# Side-chain swaps in a nanobody against SdhE

The target is the FAD assembly factor SdhE from Alphaproteobacteria.

Target sequence: MADPQAGQRKRLLFQSTRRGTKESDLILGGFAQAHLAGMDSGQLGRYSALLEQNDPDLLGWVIGTRTPPADHDNDVLALLIEFKNSLS

Starting nanobody, numbered sequentially along the chain: QVQLVESGGGSVQAGGSLRLSCAASGSTSSIVYMGWFRQAPGKEREGVAALFKIGGITYYADSVKGRFTVSLDNAKNTVYLQMNSLKPEDTALYYCAAGVGFTPDPLSPENYDYWGQGTQVTVSA

The predicted pose of the binder on its target:
Amino acid sequence: MADPQAGQRKRLLFQSTRRGTKESDLILGGFAQAHLAGMDSGQLGRYSALLEQNDPDLLGWVIGTRTPPADHDNDVLALLIEFKNSLS
Amino acid sequence: QVQLVESGGGSVQAGGSLRLSCAASGSTSSIVYMGWFRQAPGKEREGVAALFKIGGITYYADSVKGRFTVSLDNAKNTVYLQMNSLKPEDTALYYCAAGVGFTPDPLSPENYDYWGQGTQVTVSA
Repeated sequence: MADPQAGQRKRLLFQSTRRGTKESDLILGGFAQAHLAGMDSGQLGRYSALLEQNDPDLLGWVIGTRTPPADHDNDVLALLIEFKNSLS
Repeated sequence: QVQLVESGGGSVQAGGSLRLSCAASGSTSSIVYMGWFRQAPGKEREGVAALFKIGGITYYADSVKGRFTVSLDNAKNTVYLQMNSLKPEDTALYYCAAGVGFTPDPLSPENYDYWGQGTQVTVSA
């Protein structure tokens, strides 16, 4: 059966790998390559909302140097943090 | 909260090698970047090499690429700068620095929060 979110996954992978720093390529690009295929539509929406944030905020939340706002303190951010912890 | 202690400086002839060490202590879990900077007399402090601790991404000034290597021993909270093929132009006071936040420019000194006392490197012709 065709994946009805395939276009969204492709767009999010592109956004995850085109943010302009080695840090974002490692963390966001790596996460996207490992996890996008397994995300449900709600998770894809939450990830899309995270990617709309600027990198100092988003990467700060993932690294733990900034407190995420309640709107973005969700299961996808938790997966991102877990992915980042696997890299060290 | 974070203390940085450099060592390994000294005098060497051009073409030689030196290895600098920077031991970090205190609240080291907050550190996300470790950087090496240098300042020659009458010049601005400049970035030499930096390391993003997550995944070990490295950054180098163009003037040192291929000659200097930054590395981290996580178990010892110690960052190293291996300096090969040294030139008289590398003569400077070398500083270790630690940053606690994400930065788009890890070779810029204004993005670093903690600094060591510096160690002198002198390269004679």

All structures and outcomes here are computed predictions, not laboratory measurements.

## 1. G56R and I57L

Problem: How does the starting nanobody respond to G56R and I57L in CDR2?

Solution: The mutant is predicted to bind better and becomes the baseline, the design that new swaps are made on and compared with. Leu57 rests against the target's helical residues Lys22, Glu23 and Leu26, as Ile57 does. Neither Gly56 nor Arg56 holds a steady contact. Leucine may fit more comfortably, but the contacts do not reveal which swap helps.

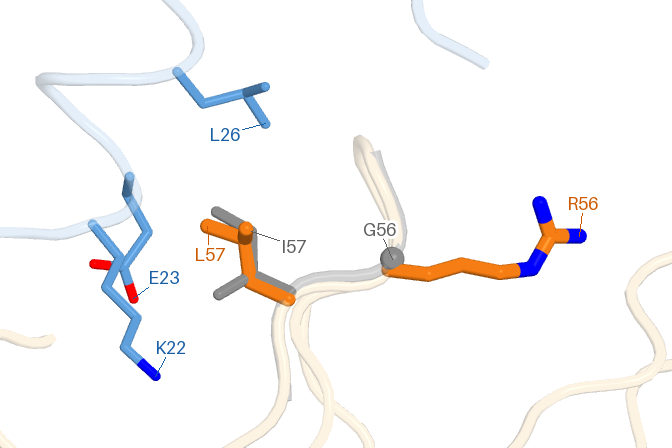
I57L and G56R, with old side chains in gray, new ones in orange and the target's Lys22, Glu23 and Leu26 in blue. Each close-up shows one of several predicted models, with close polar atoms joined by dashes; the text counts only contacts that most of the models share.

## 2. F52L and F102L

Problem: What follows from F52L in CDR2 together with F102L in CDR3?

Solution: Predicted binding is far weaker, and the baseline stays. In the baseline, Phe52 lies against the target's Glu23, Ile27 and Ile63, while Phe102 covers Thr21, Glu23, Asp55, Pro56 and Leu59. The mutant cannot be placed reliably on the target. Leucine is hydrophobic too, but may lack the broad face needed at one or both sites.

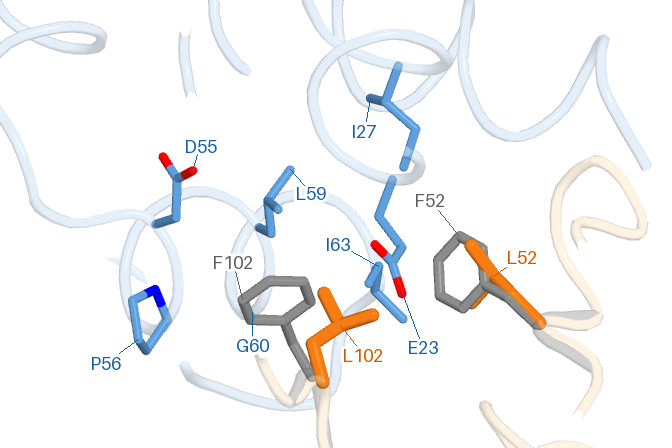
F102L and F52L, laid onto the earlier pose, with target residues including Glu23, Ile27, Pro56, Leu59 and Ile63.

## 3. L57R

Problem: What does L57R in CDR2 do?

Solution: The modelled interaction gets much weaker, so Leu57 is kept. Its contacts with the target's Lys22, Glu23 and Leu26 give way to an uncertain binding position. Although arginine could in principle pair with Glu23, it also brings positive charge near Lys22 and probably suits Leu26 less than a branched hydrocarbon does.

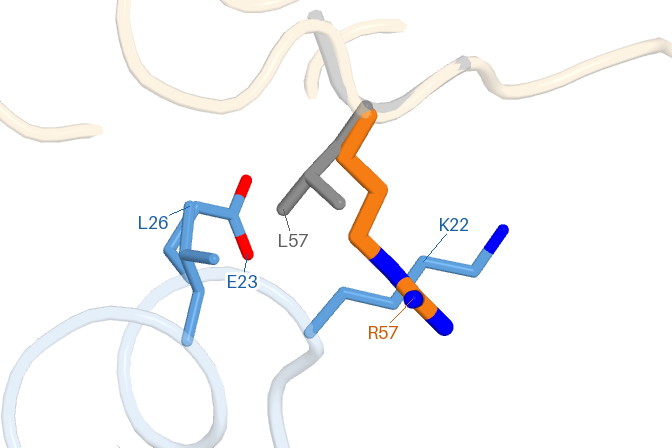
L57R, laid onto the earlier pose, beside the target's Lys22, Glu23 and Leu26.

## 4. V32L, Y33E and Y59L

Problem: How does a mutant with V32L and Y33E in CDR1 and Y59L in CDR2 compare?

Solution: It ranks far worse and is dropped. The baseline's Val32 only grazes the target's Ile63 and Thr65, but Tyr33 and Tyr59 both hydrogen-bond to Glu23, and Tyr59 also leans on Lys22. No dependable complex emerges for the mutant. Removing both hydroxyls and placing a negative charge near Glu23 are plausible causes, though the swaps cannot be separated.

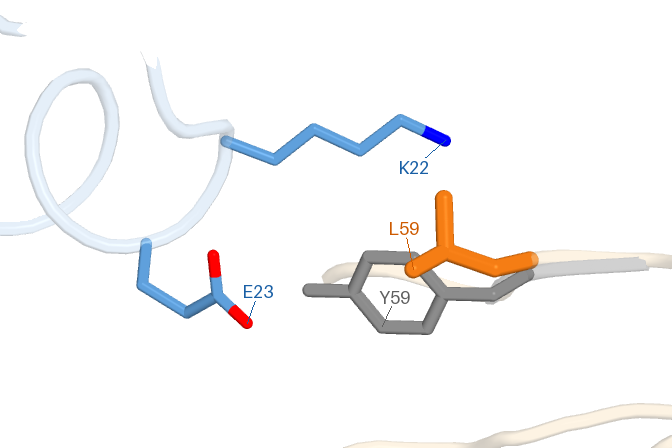
Y59L, laid onto the earlier pose, with the target's Lys22 and Glu23.

## 5. F52M, G55L and T103V

Problem: What is the effect of F52M and G55L in CDR2 plus T103V in CDR3?

Solution: This mutant is predicted to bind far worse and is set aside. Its placement is unresolved, whereas the baseline has Phe52 against the target's Glu23, Ile27 and Ile63, Gly55 brushing Leu26 and Leu87, and Thr103 just reaching Glu23. Flexible methionine may be a poor substitute for a rigid ring, or leucine may crowd the space that glycine leaves open.

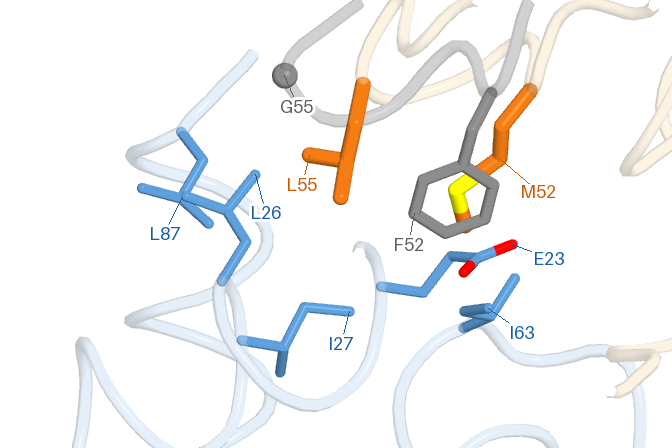
F52M and G55L near the target's Glu23, Leu26, Ile27, Ile63 and Leu87.

## 6. V100L

Problem: What does V100L in CDR3 do?

Solution: Predicted binding is stronger, and Leu100 enters the baseline. Valine and leucine both make only glancing contact with Thr65 in a target loop, so the contacts do not explain the gain. Leucine might support the shape of CDR3 better.

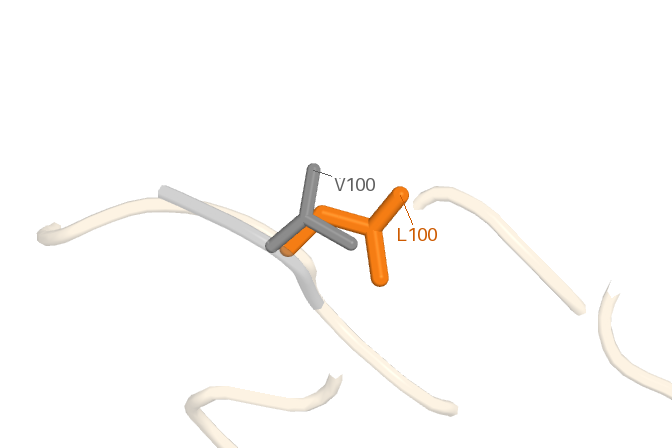
V100L, with no target residue close enough to be drawn.

## 7. Y33D, F52Y and F102Y

Problem: How does the baseline respond to Y33D, F52Y and F102Y, one in each CDR?

Solution: The modelled interaction becomes far weaker, and none of the swaps is kept. The mutant has no trustworthy position on the target. Asp33 replaces a hydrogen-bond donor to the target's Glu23 with a like charge. The new tyrosines add polar hydroxyls where Phe52 meets Ile27 and Ile63 and where Phe102 meets Leu59. Any of these changes could be responsible.

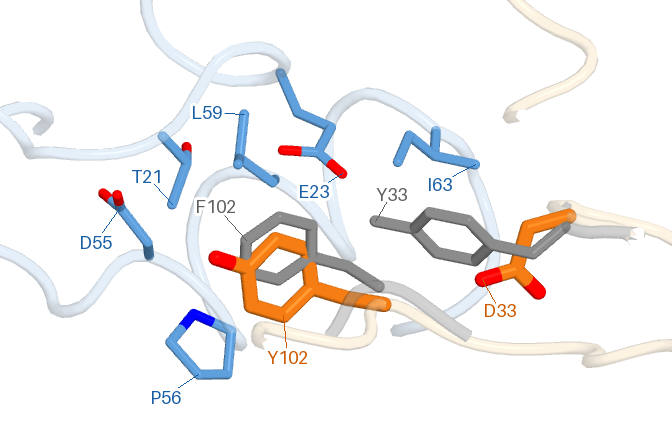
F102Y and Y33D, laid onto the earlier pose, with target residues including Glu23, Asp55, Pro56 and Leu59.

## 8. Y59R

Problem: What happens with Y59R in CDR2?

Solution: The mutant ranks far worse, so Tyr59 remains. The tyrosine lies along the target's Lys22 and Glu23 and hydrogen-bonds to the latter, while the arginine version finds no convincing arrangement. Arginine can donate hydrogen bonds too, but it lacks the ring and may be repelled by Lys22.

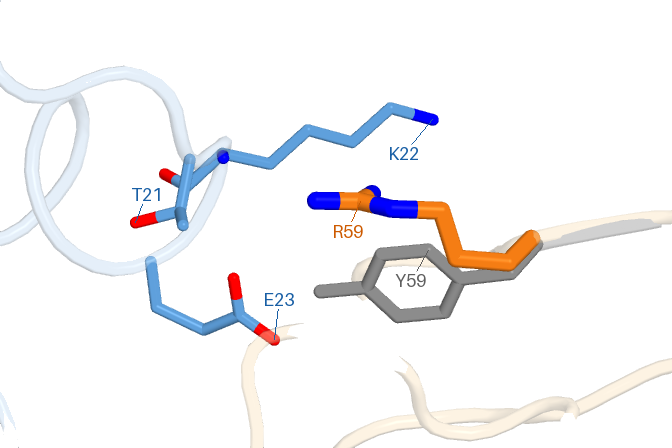
Y59R, laid onto the earlier pose, near the target's Thr21, Lys22 and Glu23.

## 9. Y33W and F102R

Problem: How does Y33W in CDR1 combined with F102R in CDR3 fare?

Solution: Predicted binding is much weaker, and the baseline is unchanged. With the complex in doubt, no new contacts can be assigned. Tryptophan is bulkier than Tyr33 and lacks the hydroxyl that suits the target's Glu23. Arginine might seem a match for Glu23 and Asp55, both touched by Phe102, but it probably covers hydrophobic Leu59 less well. Either swap could account for the loss.

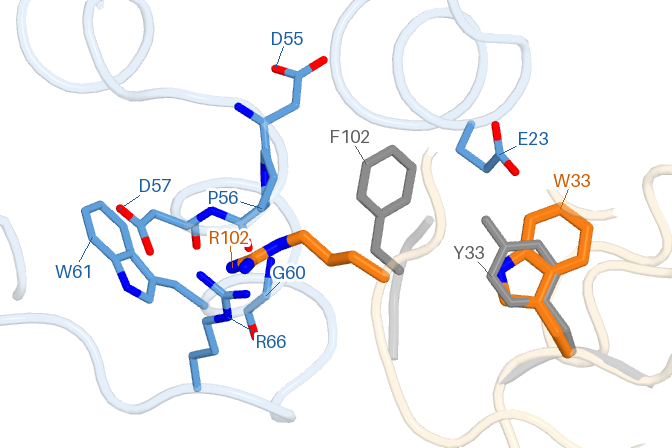
F102R and Y33W, laid onto the earlier pose, with target residues including Glu23, Asp55, Pro56 and Arg66.

## 10. I54V, F102H and P104Y

Problem: What comes of I54V in CDR2 with F102H and P104Y in CDR3?

Solution: The mutant is predicted to bind far worse and is discarded. It docks nowhere with confidence. Valine shortens a side chain that reaches the target's Ile63, Lys84 and Leu87, and histidine puts a smaller, more polar ring where Phe102 meets Glu23, Asp55 and Leu59. Pro104 only skims Thr21, but may help hold the loop's shape. The individual effects are unknown.

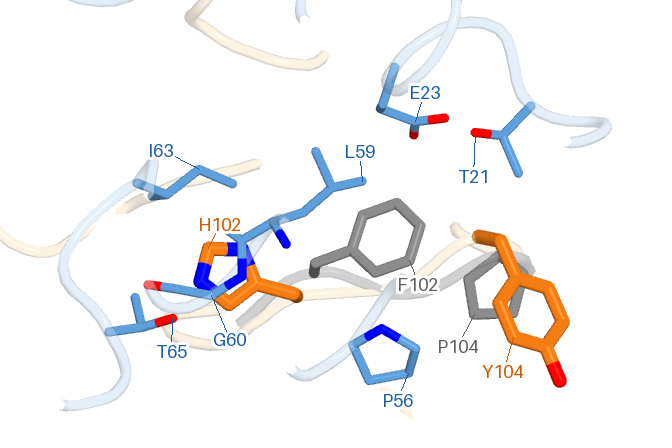
F102H and P104Y, laid onto the earlier pose, with target residues including Thr21, Glu23, Pro56 and Leu59.

## 11. L57A

Problem: What is the effect of L57A in CDR2?

Solution: The modelled interaction gets far weaker, and Leu57 stays. Alanine is probably too short to span the target's Lys22, Glu23 and Leu26, and the mutant yields no reliable complex. Since isoleucine and leucine make these contacts while arginine also fares badly, the site appears to need both bulk and hydrophobicity.

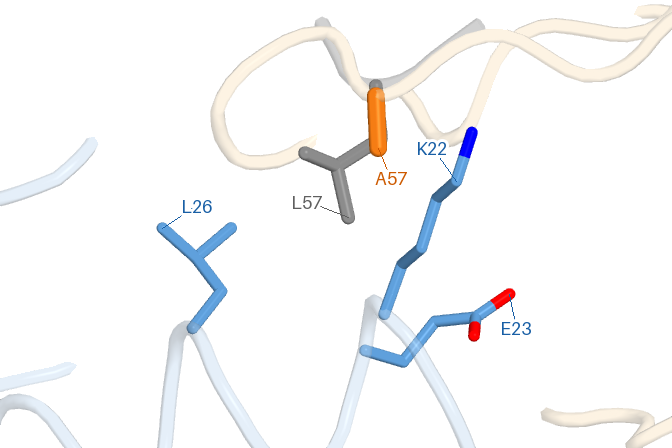
L57A beside the target's Lys22, Glu23 and Leu26.

## 12. V32D and L100F

Problem: How do V32D in CDR1 and L100F in CDR3 affect the design?

Solution: Together they rank far worse, and neither is carried forward. Val32 sits at the fringe of the target's Ile63 and Thr65, and Leu100 at the fringe of Thr65, yet the mutant's placement becomes uncertain. Such light contacts explain little. A charge beside Ile63, or a ring that disturbs CDR3, might be the cause.

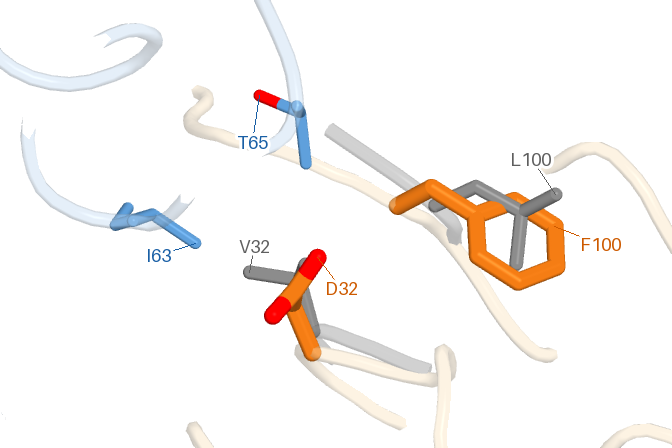
V32D and L100F, laid onto the earlier pose, near the target's Ile63 and Thr65.

## 13. Y33F

Problem: What does Y33F in CDR1 do?

Solution: Predicted binding is far weaker, so Tyr33 is retained. The swap keeps the ring that rests against the target's Glu23 and removes only the hydroxyl that hydrogen-bonds to it. That is enough to leave the mutant without a credible binding position, which suggests that this hydrogen bond anchors the interface.

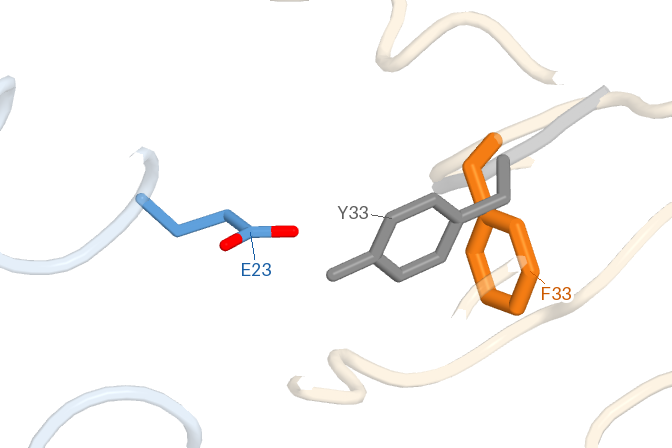
Y33F, laid onto the earlier pose, next to the target's Glu23.

## 14. F52M and I54L

Problem: How does the CDR2 pair F52M and I54L compare with the baseline?

Solution: It is predicted to bind much worse and is not kept. In the baseline, Phe52 and Ile54 both touch the target's Ile63 and between them cover Glu23, Ile27, Lys84 and Leu87. The mutant's position is unsettled, suggesting that shape matters here as well as hydrophobicity. F52M also appears in mutant 5, which makes it a suspect, though neither mutant isolates it.

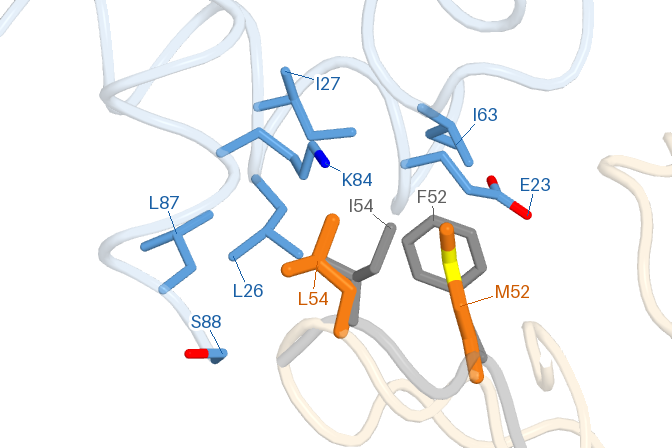
I54L and F52M with target residues including Glu23, Ile27, Ile63, Lys84 and Leu87.

## 15. Y59S

Problem: What follows from Y59S in CDR2?

Solution: The modelled interaction gets weaker, and the baseline keeps Tyr59. Ser59 holds no steady contact, losing the hydrogen bond to the target's Glu23 and the packing against Lys22 and Glu23. The binder's Phe102 picks up a contact with Thr21, which does not make up the difference. Serine's hydroxyl presumably falls short of Glu23, while its small, neutral side chain may explain why it costs less than arginine.

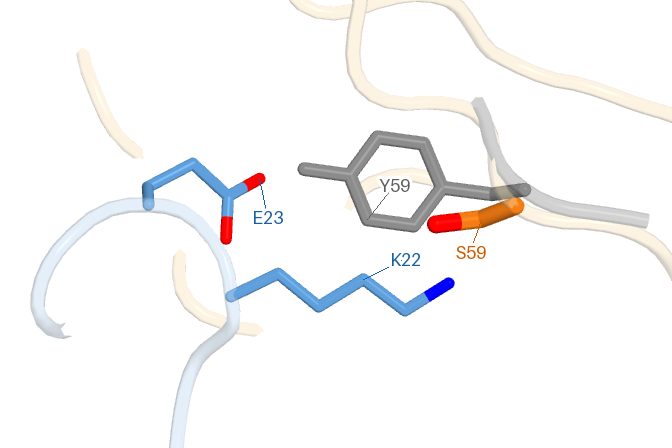
Y59S beside the target's Lys22 and Glu23.

## 16. M34L, G101E and T103N

Problem: What results from M34L in CDR1 with G101E and T103N in CDR3?

Solution: The mutant ranks better, and all three swaps join the baseline. Where Gly101 has no steady contact, Glu101 forms a salt bridge with Arg66 in a target loop. Position 34 stays clear of the target, and Asn103 grazes Glu23 just as threonine does. The new charge pair is the likeliest explanation, but it is not tested alone.

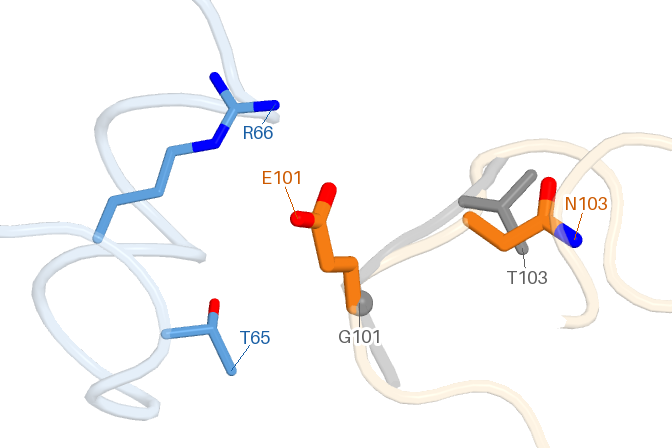
G101E and T103N with the target's Thr65 and Arg66.

## 17. I54L, Y59W and N103I

Problem: How does the baseline respond to I54L and Y59W in CDR2 plus N103I in CDR3?

Solution: Predicted binding is weaker, so the baseline stands. Leu54 keeps the target's Lys84 and Leu87 but trades Ile63 for Leu26 and Ile27. Trp59 still lies against Lys22 and Glu23, without tyrosine's hydrogen bond. Ile103, like asparagine, only brushes Glu23, and the binder's Phe102 loses touch with Asp55. The missing hydrogen bond is a plausible cause, though the shifted packing may contribute.

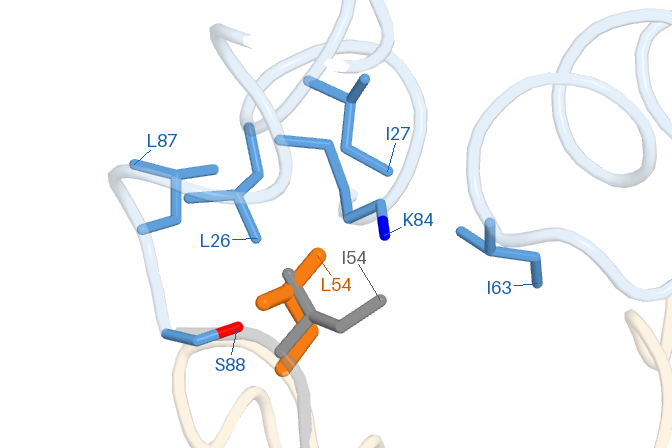
I54L with target residues including Leu26, Ile27, Ile63, Lys84 and Leu87.

## 18. Y33R and N103Y

Problem: What is the effect of Y33R in CDR1 with N103Y in CDR3?

Solution: The mutant ranks far worse and is not adopted. Arg33 replaces tyrosine's hydrogen bond and packing with a salt bridge to the target's Glu23. Tyr103 exchanges a faint touch on Glu23 for contact with Pro56 and a hydrogen bond to Arg66. These contacts look attractive and do not explain the drop. Perhaps Glu23 needs a ring beside it as well as a donor, or Tyr103 strains CDR3.

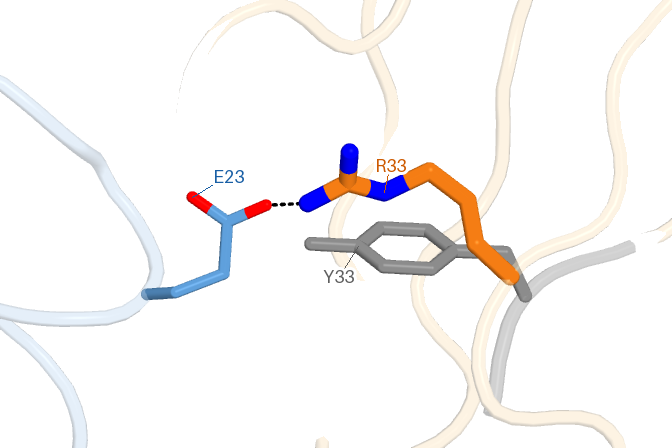
Y33R next to the target's Glu23.

## What the predictions favor

The best design is mutant 16, which carries M34L, G56R, I57L, V100L, G101E and T103N. It is predicted to bind far better than the starting nanobody, and its interface is modelled with confidence.

Final sequence: QVQLVESGGGSVQAGGSLRLSCAASGSTSSIVYLGWFRQAPGKEREGVAALFKIGRLTYYADSVKGRFTVSLDNAKNTVYLQMNSLKPEDTALYYCAAGLEFNPDPLSPENYDYWGQGTQVTVSA

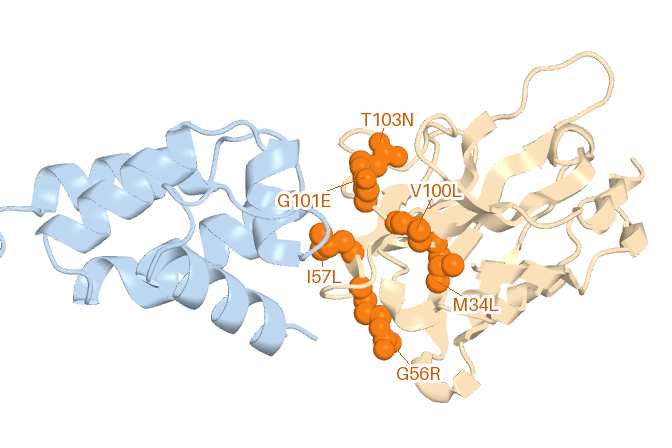
The whole final complex, with the target in pale blue, the binder in pale orange and side chains that differ from the start as orange spheres.

The modelled interface centers on the target's Glu23. The predictions favor tyrosines at binder positions 33 and 59, each offering it a ring and a hydrogen bond. Beside them, position 57 suits a sizeable aliphatic side chain such as leucine against the target's Lys22, Glu23 and Leu26, while the backbone of the binder's Thr58 hydrogen-bonds to Lys22.

The target's hydrophobic helical surface is covered by the binder's Phe52 at Ile27 and Ile63, Ile54 at Ile63 and Leu87, and Phe102 at Pro56 and Leu59. Every mutant altering these ranks worse, although always with other swaps present. At the edge, the predictions favor leucine at binder position 100 and, less certainly, glutamate at 101 opposite the target's Arg66.

They argue against removing the hydroxyl at binder position 33, shrinking 57 or 59, or placing arginine at either of those two sites. Acidic side chains at 33 also look risky. Overall, they favor keeping the aromatic core around the target's Glu23 intact and making changes around its rim.